# Side-chain substitutions in a minibinder for tRNA-specific adenosine deaminase

The starting design is a helical, 74-residue minibinder that sits against a helix and nearby loops of tRNA-specific adenosine deaminase from the Terrabacteria group. All structures and binding effects described here are computed predictions, not experimental measurements.

Target sequence: MICLNEKHIQYMQLALEEARAAFKLGEVPIGAVIVIGDDVVARAHNMKEQWKDATAHAELVAIKEAVQKLGHWRYLKDAALYVTIEPCPMCAGAMVQSRIEKVVYGAADPKAGAMGSLMNLAQDPRLNHRVEVVAGVLEEECSELMKEFFRRLRK

Starting binder sequence: SIRRIAREYLRDLERSGQSPQEYFMAFFYYYFYDYYDFGGLLSEEDNEAIDDMEDAADAGDDDAVLAAARRLAQ

Here is the predicted structure of the unmutated complex.
Amino acid sequence: MICLNEKHIQYMQLALEEARAAFKLGEVPIGAVIVIGDDVVARAHNMKEQWKDATAHAELVAIKEAVQKLGHWRYLKDAALYVTIEPCPMCAGAMVQSRIEKVVYGAADPKAGAMGSLMNLAQDPRLNHRVEVVAGVLEEECSELMKEFFRRLRK
Amino acid sequence: SIRRIAREYLRDLERSGQSPQEYFMAFFYYYFYDYYDFGGLLSEEDNEAIDDMEDAADAGDDDAVLAAARRLAQ
């Protein structure tokens, strides 16, 4: 029997695997996984440079893949989205629109994070959907991968 | 420029009241992410200051983070 925290760690490890794949491609190493029940329904990472698309964030790619697999965005209502870095305003808005139940993130983004740092679109009472937020899962590992990527770029 | 980025980081700290080491990720995530296609090499001096910032942040030494950020801002 695996407790909830251990399940979060397990799924965040999968998101980290996606982030490492992004790293190898020269993408900012952010990865995401979408889970319904015990089923991983989508895995994705940043593809901004590869697709020349500023909106190709790990979360958006994962949501689109999940919808293609499931057949409709309404089937995400019971989904948990795991992402290595706190979602930006664009991705937070996409989760509200997709009715995602929960986001679990690794490292906070104090400058641009929209799930508790800069702003909180997950719990804004003016919106018609709330997203549960679990922060800090494998935080150090998620942030270290980002630091390593940027060290590589500046040297 | 790295000077502008460092000055913005220092200003944001004063306004937010957050500790330098806890706000350190904004310096790397936001500013370098936006300038990741930034073509010019940083000077040895600037790279040393960034390395010092990172080491200080890892050690939880807020004063050392600030000192290194101020070197970058000059």

The binder's second helix supplies most of the nonpolar contact. Its Phe28, Phe32 and Tyr33 gather around target Phe150, while its Tyr29 rests against target Ile85 and Met146. On the third helix, Asp51, Glu54 and Asp58 form salt bridges with a basic stretch of the target that includes Lys147, Arg151 and Arg154. Each variant below is made from, and compared with, the best design so far, called the current lead.

1. Do D12A, Q18R and M25A compromise predicted binding relative to the starting design? Yes, severely, and the variant cannot be placed reliably on the target. The alanines remove binder Asp12's salt bridge to target Lys111 and binder Met25's contact with target Lys147, while arginine adds positive charge to a binder loop. Their separate effects are unknown, and the starting design remains the current lead.

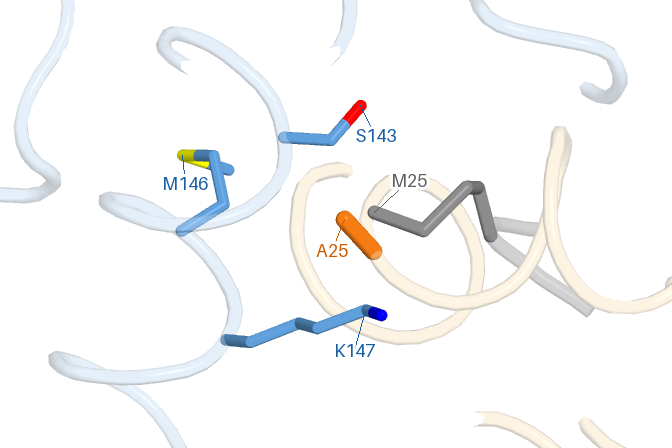
M25A beside target Ser143, Met146 and Lys147, with the old side chain gray, the new one orange and target residues blue. In every panel, a dashed line is a polar contact in that particular model; a bond that most other predictions lack is treated as absent in the text.

2. How do D12L, Y33F and L41V alter the modelled interaction? They leave it about the same and are not kept. Binder position 12 gives up its salt bridge to target Lys111, and loop position 41 has no steady contact before or after. Without its hydroxyl, the ring at binder position 33 leaves target Val28 and Phe150 and only grazes Asp109 and Lys111. New contacts elsewhere on the second helix may offset these losses.

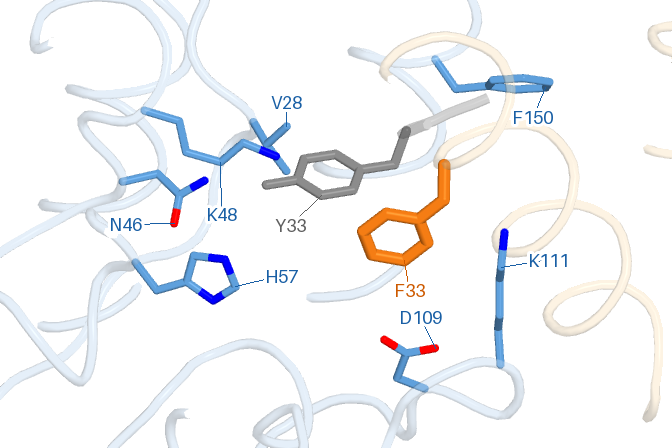
Y33F among target residues including Val28, Asp109, Lys111 and Phe150.

3. With F24Y, Y29F and F32I, is predicted binding tightened or loosened? Tightened, and all three substitutions carry forward. Binder Phe29 keeps target Ile85 and Met146 and adds Asp109 and Pro110. Binder Ile32 reaches target Val28 as well as Phe150, while binder Tyr24 only brushes target Lys147. A closer nonpolar fit at 29 and 32 is a plausible reason, though no substitution is tested alone.

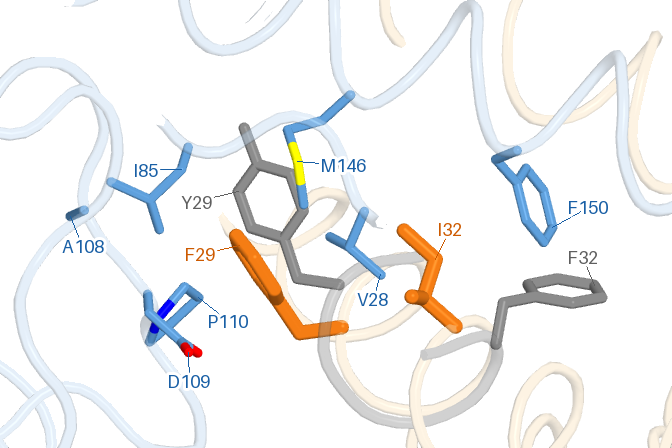
Y29F and F32I with target Val28, Ile85, Asp109, Pro110, Met146 and Phe150.

4. Say D12S, Y23Q and I32L go into the binder: gain, loss or no real change? A predicted loss. Binder Ser12 lacks the salt bridge to target Lys111, and Gln23 gives up tyrosine's contact with target Pro110. Binder Leu32 still meets target Phe150 but misses Val28. Leucine and isoleucine are the same size, so branching may matter here, although the other lost contacts could also explain the result.

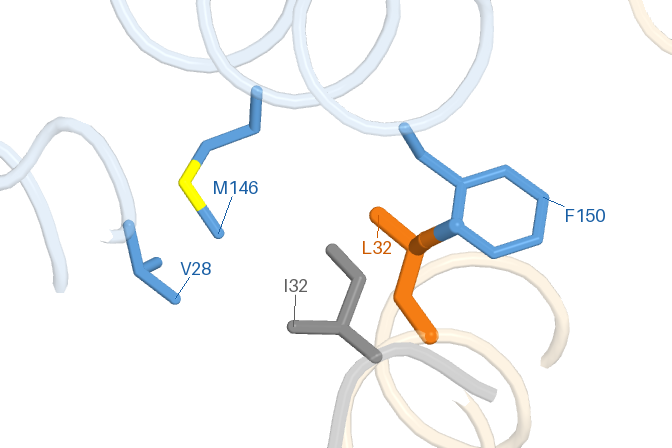
I32L beside target Val28, Met146 and Phe150.

5. Is the Y31W variant expected to hold onto the target as well as before? No, it holds on less well. At this second-helix position, tyrosine and tryptophan both lie against target Phe150 and Arg154, so the contacts do not explain the decline. The larger ring may simply fit less comfortably.

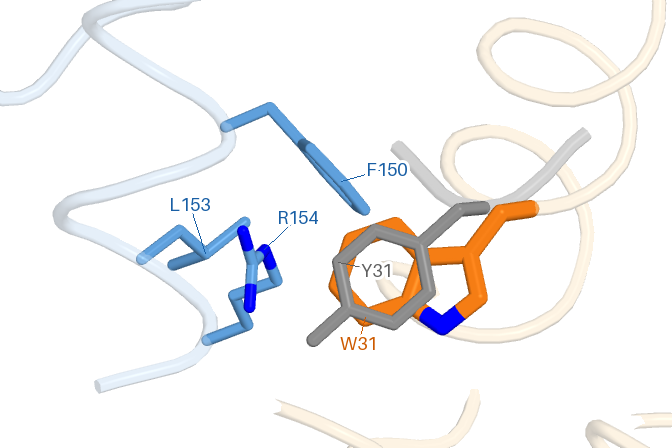
Y31W beside target Phe150, Leu153 and Arg154.

6. Does F28M compromise predicted binding relative to the current lead? No, it is an improvement, and Met28 carries forward. The methionine keeps the ring's contacts with target Lys147 and Phe150 and also reaches Met146. Elsewhere, binder Tyr24 meets target Phe150, and binder Asp12 loses its salt bridge to target Lys111. A side chain slimmer than phenylalanine probably settles more easily against the target helix.

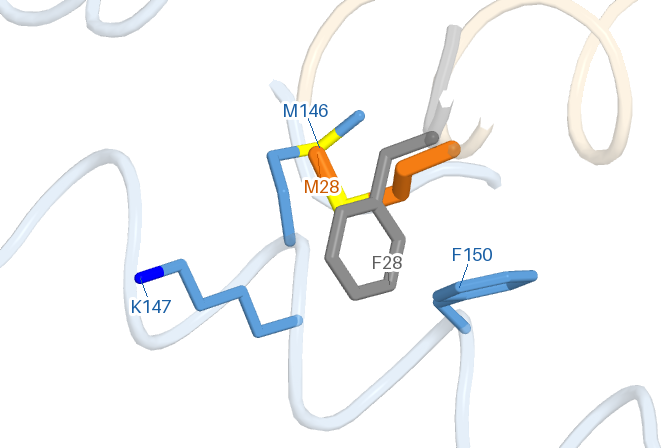
F28M beside target Met146, Lys147 and Phe150.

7. What do N47D, I50E and E54A do to the computed interaction? They greatly diminish it, leaving no dependable bound arrangement. In the current lead's third helix, Asn47 hydrogen-bonds to target Arg154, Ile50 leans on target Phe150 and Arg154, and Glu54 pairs with target Arg151 and Arg154. The variant is more acidic overall, which suggests that this basic surface needs charges in particular places, with nonpolar contact preserved between them.

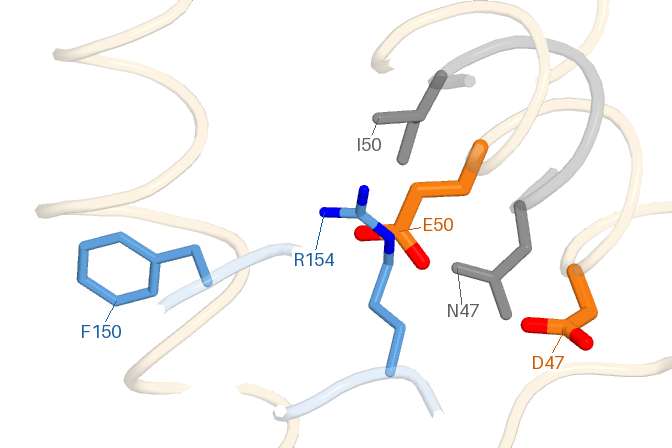
N47D and I50E beside target Phe150 and Arg154.

8. With Y31Q, D34L and E54R, does modelled binding tighten or loosen? It loosens sharply, and no convincing complex emerges. Glutamine removes the binder ring that covers target Phe150, Leu153 and Arg154, whereas binder Asp34 has no steady contact to lose. Arginine at binder position 54 would face target Arg151 and Arg154 with a like charge, so repulsion is a likely contributor.

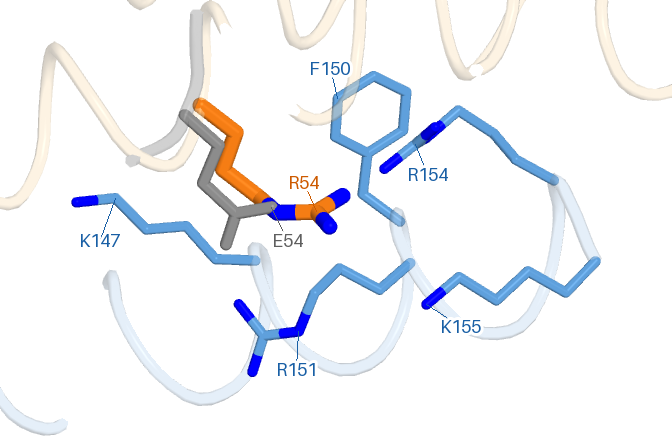
E54R laid onto the earlier design's pose, near target Lys147, Arg151, Arg154 and Lys155.

9. Suppose the binder takes E8A, M28F and I50L: is that a gain, a loss or neither? A loss, by prediction. Binder positions 28 and 50 keep their target partners, and position 8 has no steady partner either way. Binder Tyr24 loses target Phe150 and binder Phe29 loses target Lys111, although new hydrogen bonds form elsewhere. Restoring Phe28 reverses the favorable substitution of variant 6 and may account for part of the decline.

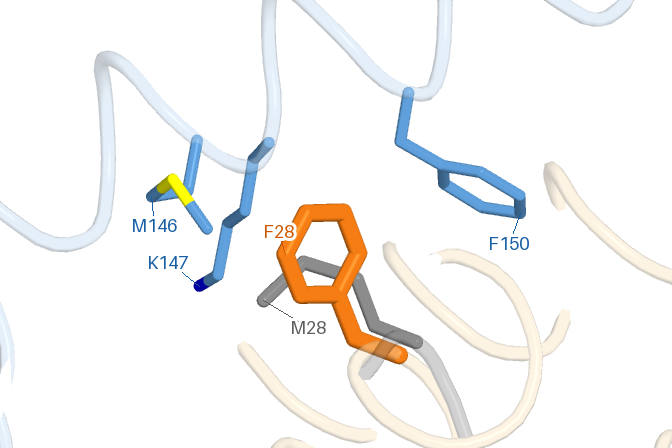
M28F beside target Met146, Lys147 and Phe150.

10. Does a variant with Y24S, E54K and D58A still hold on as well in the model? No, it holds far less well, and its position on the target is uncertain. Serine removes a ring that touches target Phe150. The other substitutions reverse the charge facing target Arg151 and Arg154 and delete the acid paired with target Lys147, probably spoiling the third helix's charge match.

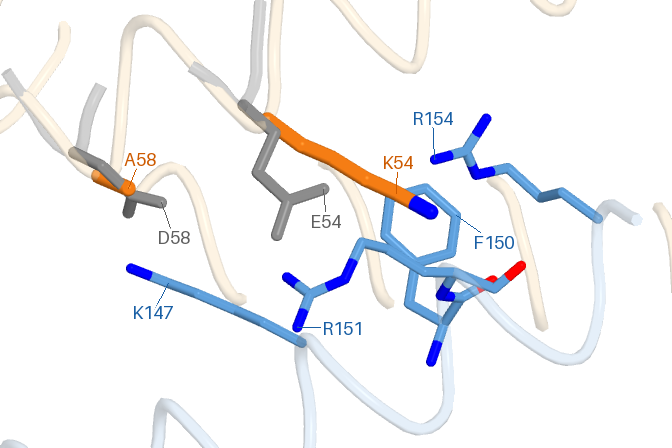
E54K and D58A laid onto the earlier design's pose, near target Lys147, Arg151 and Arg154.

11. Do Q21S, M28P and I32N compromise predicted binding? Yes, badly, with no trustworthy placement of the binder. Binder Gln21 has no steady contact, but Met28 and Ile32 both adjoin target Phe150. Proline tends to disrupt a helix, and asparagine would put a polar amide against target Val28, Phe149 and Phe150. Either could undermine the center of the interface.

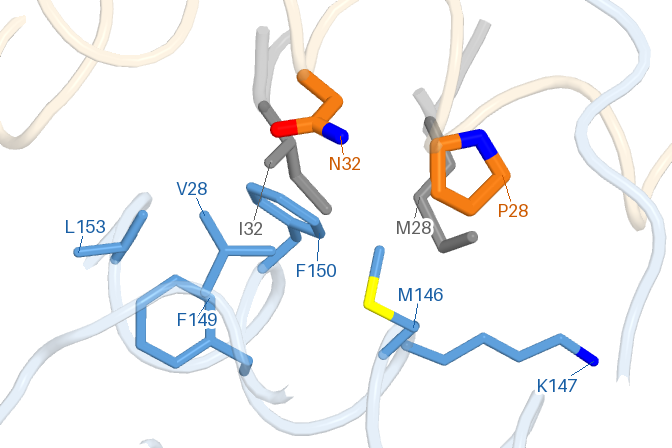
M28P and I32N with target Val28, Met146, Lys147, Phe149 and Phe150.

12. How do M25F, Y31W and D58S change the modelled interaction? It is much diminished. Binder Phe25 extends beyond target Pro110 to Ser143 and Lys147, but binder Ser58 loses the salt bridge to that lysine. Binder Trp31, already unfavorable alone, keeps tyrosine's partners. Contacts also lapse at binder Tyr24, Phe29 and Ile32, suggesting that the added bulk disturbs the neighboring fit.

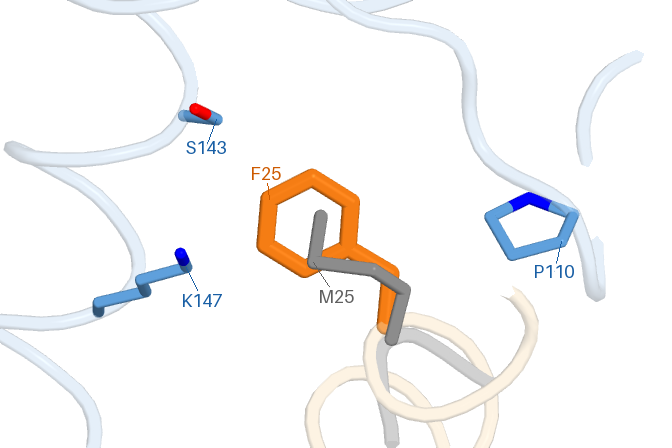
M25F beside target Pro110, Ser143 and Lys147.

13. With Y31E, I50T and D51I, is binding expected to be tighter or looser? Much looser, and the prediction settles on no clear complex. Binder Tyr31 and Ile50 both cover target Phe150 and Arg154, and their replacements are smaller and more polar. Isoleucine at binder position 51 cannot keep aspartate's salt bridge to target Arg154. Both nonpolar cover and charge pairing probably suffer.

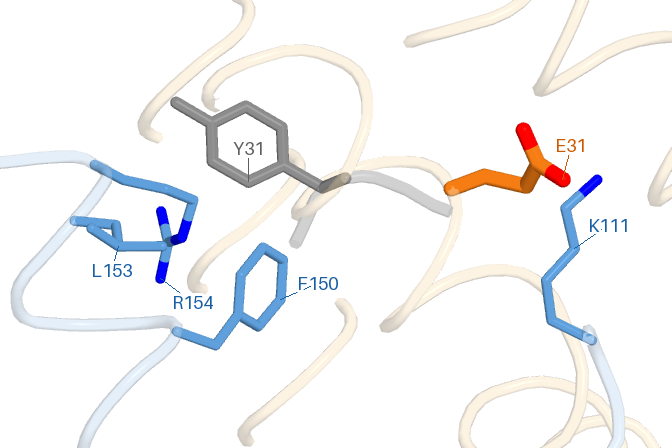
Y31E laid onto the earlier design's pose, with target Phe150, Leu153 and Arg154.

14. Say F29H goes into the binder: gain, loss or no real change? A computed loss. Binder Phe29 nestles among target Ile85, Met146 and the loop from Asp109 to Lys111, whereas histidine makes no lasting contact. The binder shifts, and its Ile32 loses target Val28 and Phe149. The smaller, more polar ring seems a poor anchor for this largely nonpolar site.

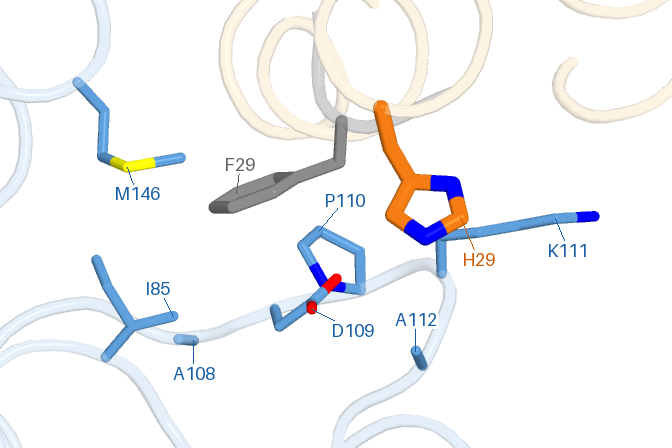
F29H among target residues including Ile85, Asp109, Pro110, Lys111 and Met146.

15. Is the variant with M25S, M28V and Y30S predicted to hold on as well as before? Yes, and even better, so it becomes the current lead. Binder Val28 keeps target Lys147 and Phe150 but not Met146. Binder Ser30 still touches target Lys111, and Ser25 only skims target Pro110, which binder Tyr23 now meets. Other contacts lapse, including binder Asp58's salt bridge to target Lys147, so contacts alone do not explain the gain. Together, the smaller side chains may let the second helix seat more comfortably.

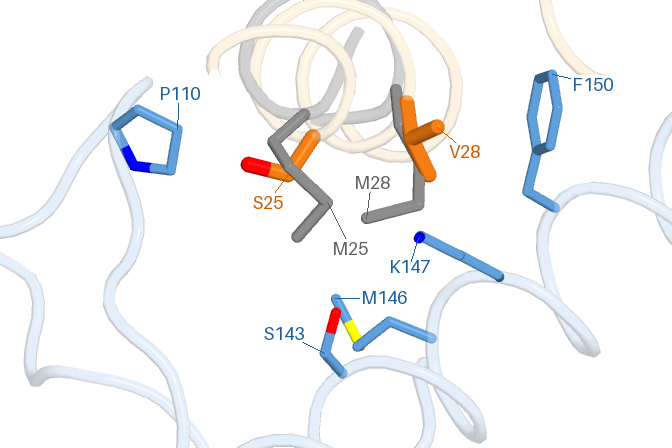
M25S and M28V with target Pro110, Ser143, Met146, Lys147 and Phe150.

16. Do I32F, Y33N and N47W compromise modelled binding? Yes, by a wide margin. Binder Phe32 adds target Leu153, and binder Asn33 keeps a hydrogen bond to target Asp109 without tyrosine's ring contact. Binder Trp47 trades a backbone hydrogen bond with target Arg154 for broader surface contact. Binder Phe29, Ser30 and Tyr31 lose partners, so the larger rings may gain their contacts at the expense of the surrounding fit.

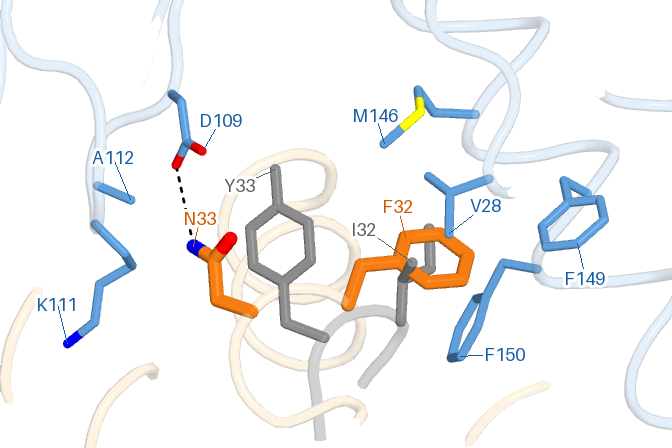
I32F and Y33N with target Val28, Asp109, Met146, Phe149 and Phe150.

17. How does Y31W alter the predicted interaction in this newer lead? The interaction is diminished. Tryptophan keeps target Phe150 and Arg154 and adds Leu153, while binder Leu42 regains target Arg154. These added contacts do not explain a decline, but the result agrees with variant 5 and suggests that tyrosine's size or hydroxyl suits the position better.

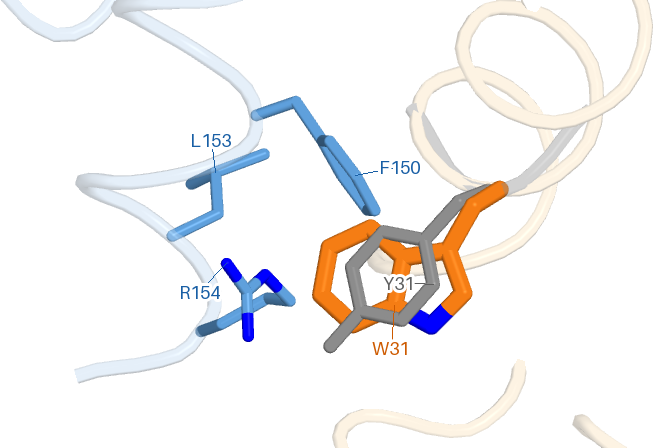
Y31W with target Phe150, Leu153 and Arg154.

18. With S25K, Y33V and N47W, is computed binding tightened or loosened? Greatly loosened. Binder Lys25 only grazes target Ser143, and binder Val33 loses both the hydrogen bond and the ring contact with target Asp109. Binder Trp47 lies against target Arg154 without asparagine's hydrogen bond. As in variant 16, positions 33 and 47 change together, so neither can be singled out.

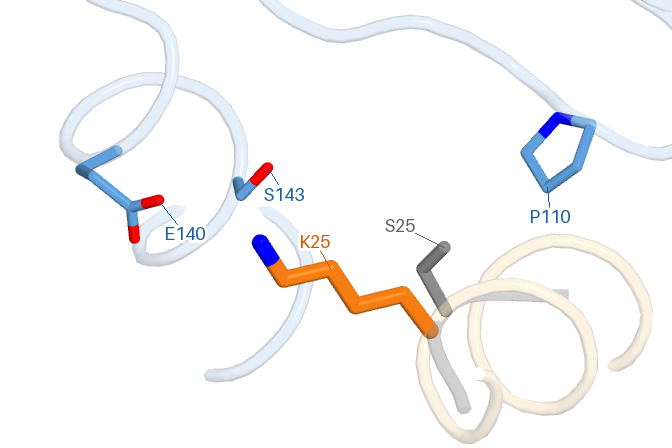
S25K beside target Pro110, Glu140 and Ser143.

19. Suppose the binder takes D34A: gain, loss or no real change? No real change is predicted, and the current lead keeps Asp34. Neither side chain makes steady contact with the target, which probably explains why this second-helix position tolerates losing its charge.

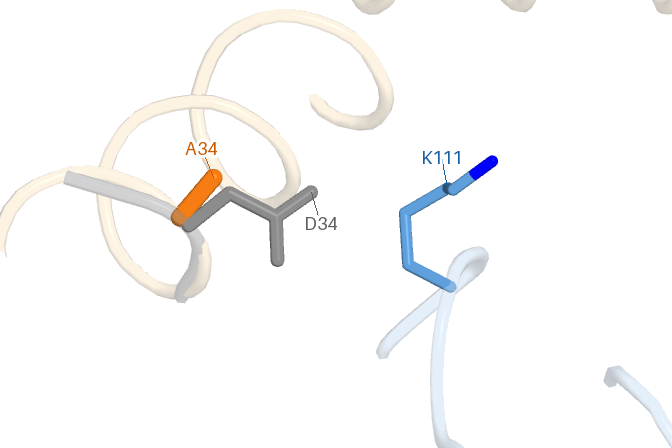
D34A with target Lys111.

The best design overall is variant 15, which is predicted to bind far better than the starting design. It carries F24Y, M25S, F28V, Y29F, Y30S and F32I, with position 28 reaching valine by way of methionine.

Final binder sequence: SIRRIAREYLRDLERSGQSPQEYYSAFVFSYIYDYYDFGGLLSEEDNEAIDDMEDAADAGDDDAVLAAARRLAQ

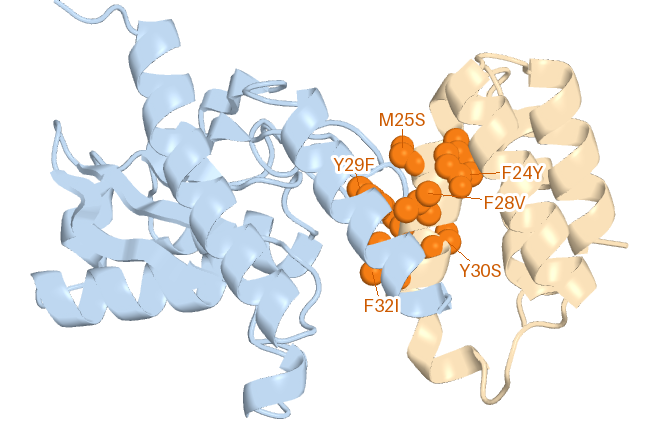
The whole final complex, with the target pale blue, the binder pale orange and side chains that differ from the start as orange spheres.

The predictions favor a binder whose second helix fits closely against the nonpolar surface around target Phe150 and Met146. Binder position 29 does well with phenylalanine, reaching toward target Ile85 and Pro110, and position 31 prefers tyrosine to tryptophan. Position 28 favors a nonpolar side chain slimmer than phenylalanine. Isoleucine at 32, valine at 28 and serines at 25 and 30 belong to the best combination, though their support comes only from grouped substitutions.

Around that center, the favored design keeps Ile50 against target Phe150, the acids Asp51 and Glu54 opposite target Arg154 and Arg151, and hydrogen bonds from Asn47 to target Arg154 and from Tyr33 to target Asp109. The predictions argue against positive charge at binder position 54, polar replacements at 29, 31, 32 or 50, and proline within the second helix. They also discourage adding bulk merely to touch more of the target, since larger rings repeatedly gain contacts in variants that fare worse.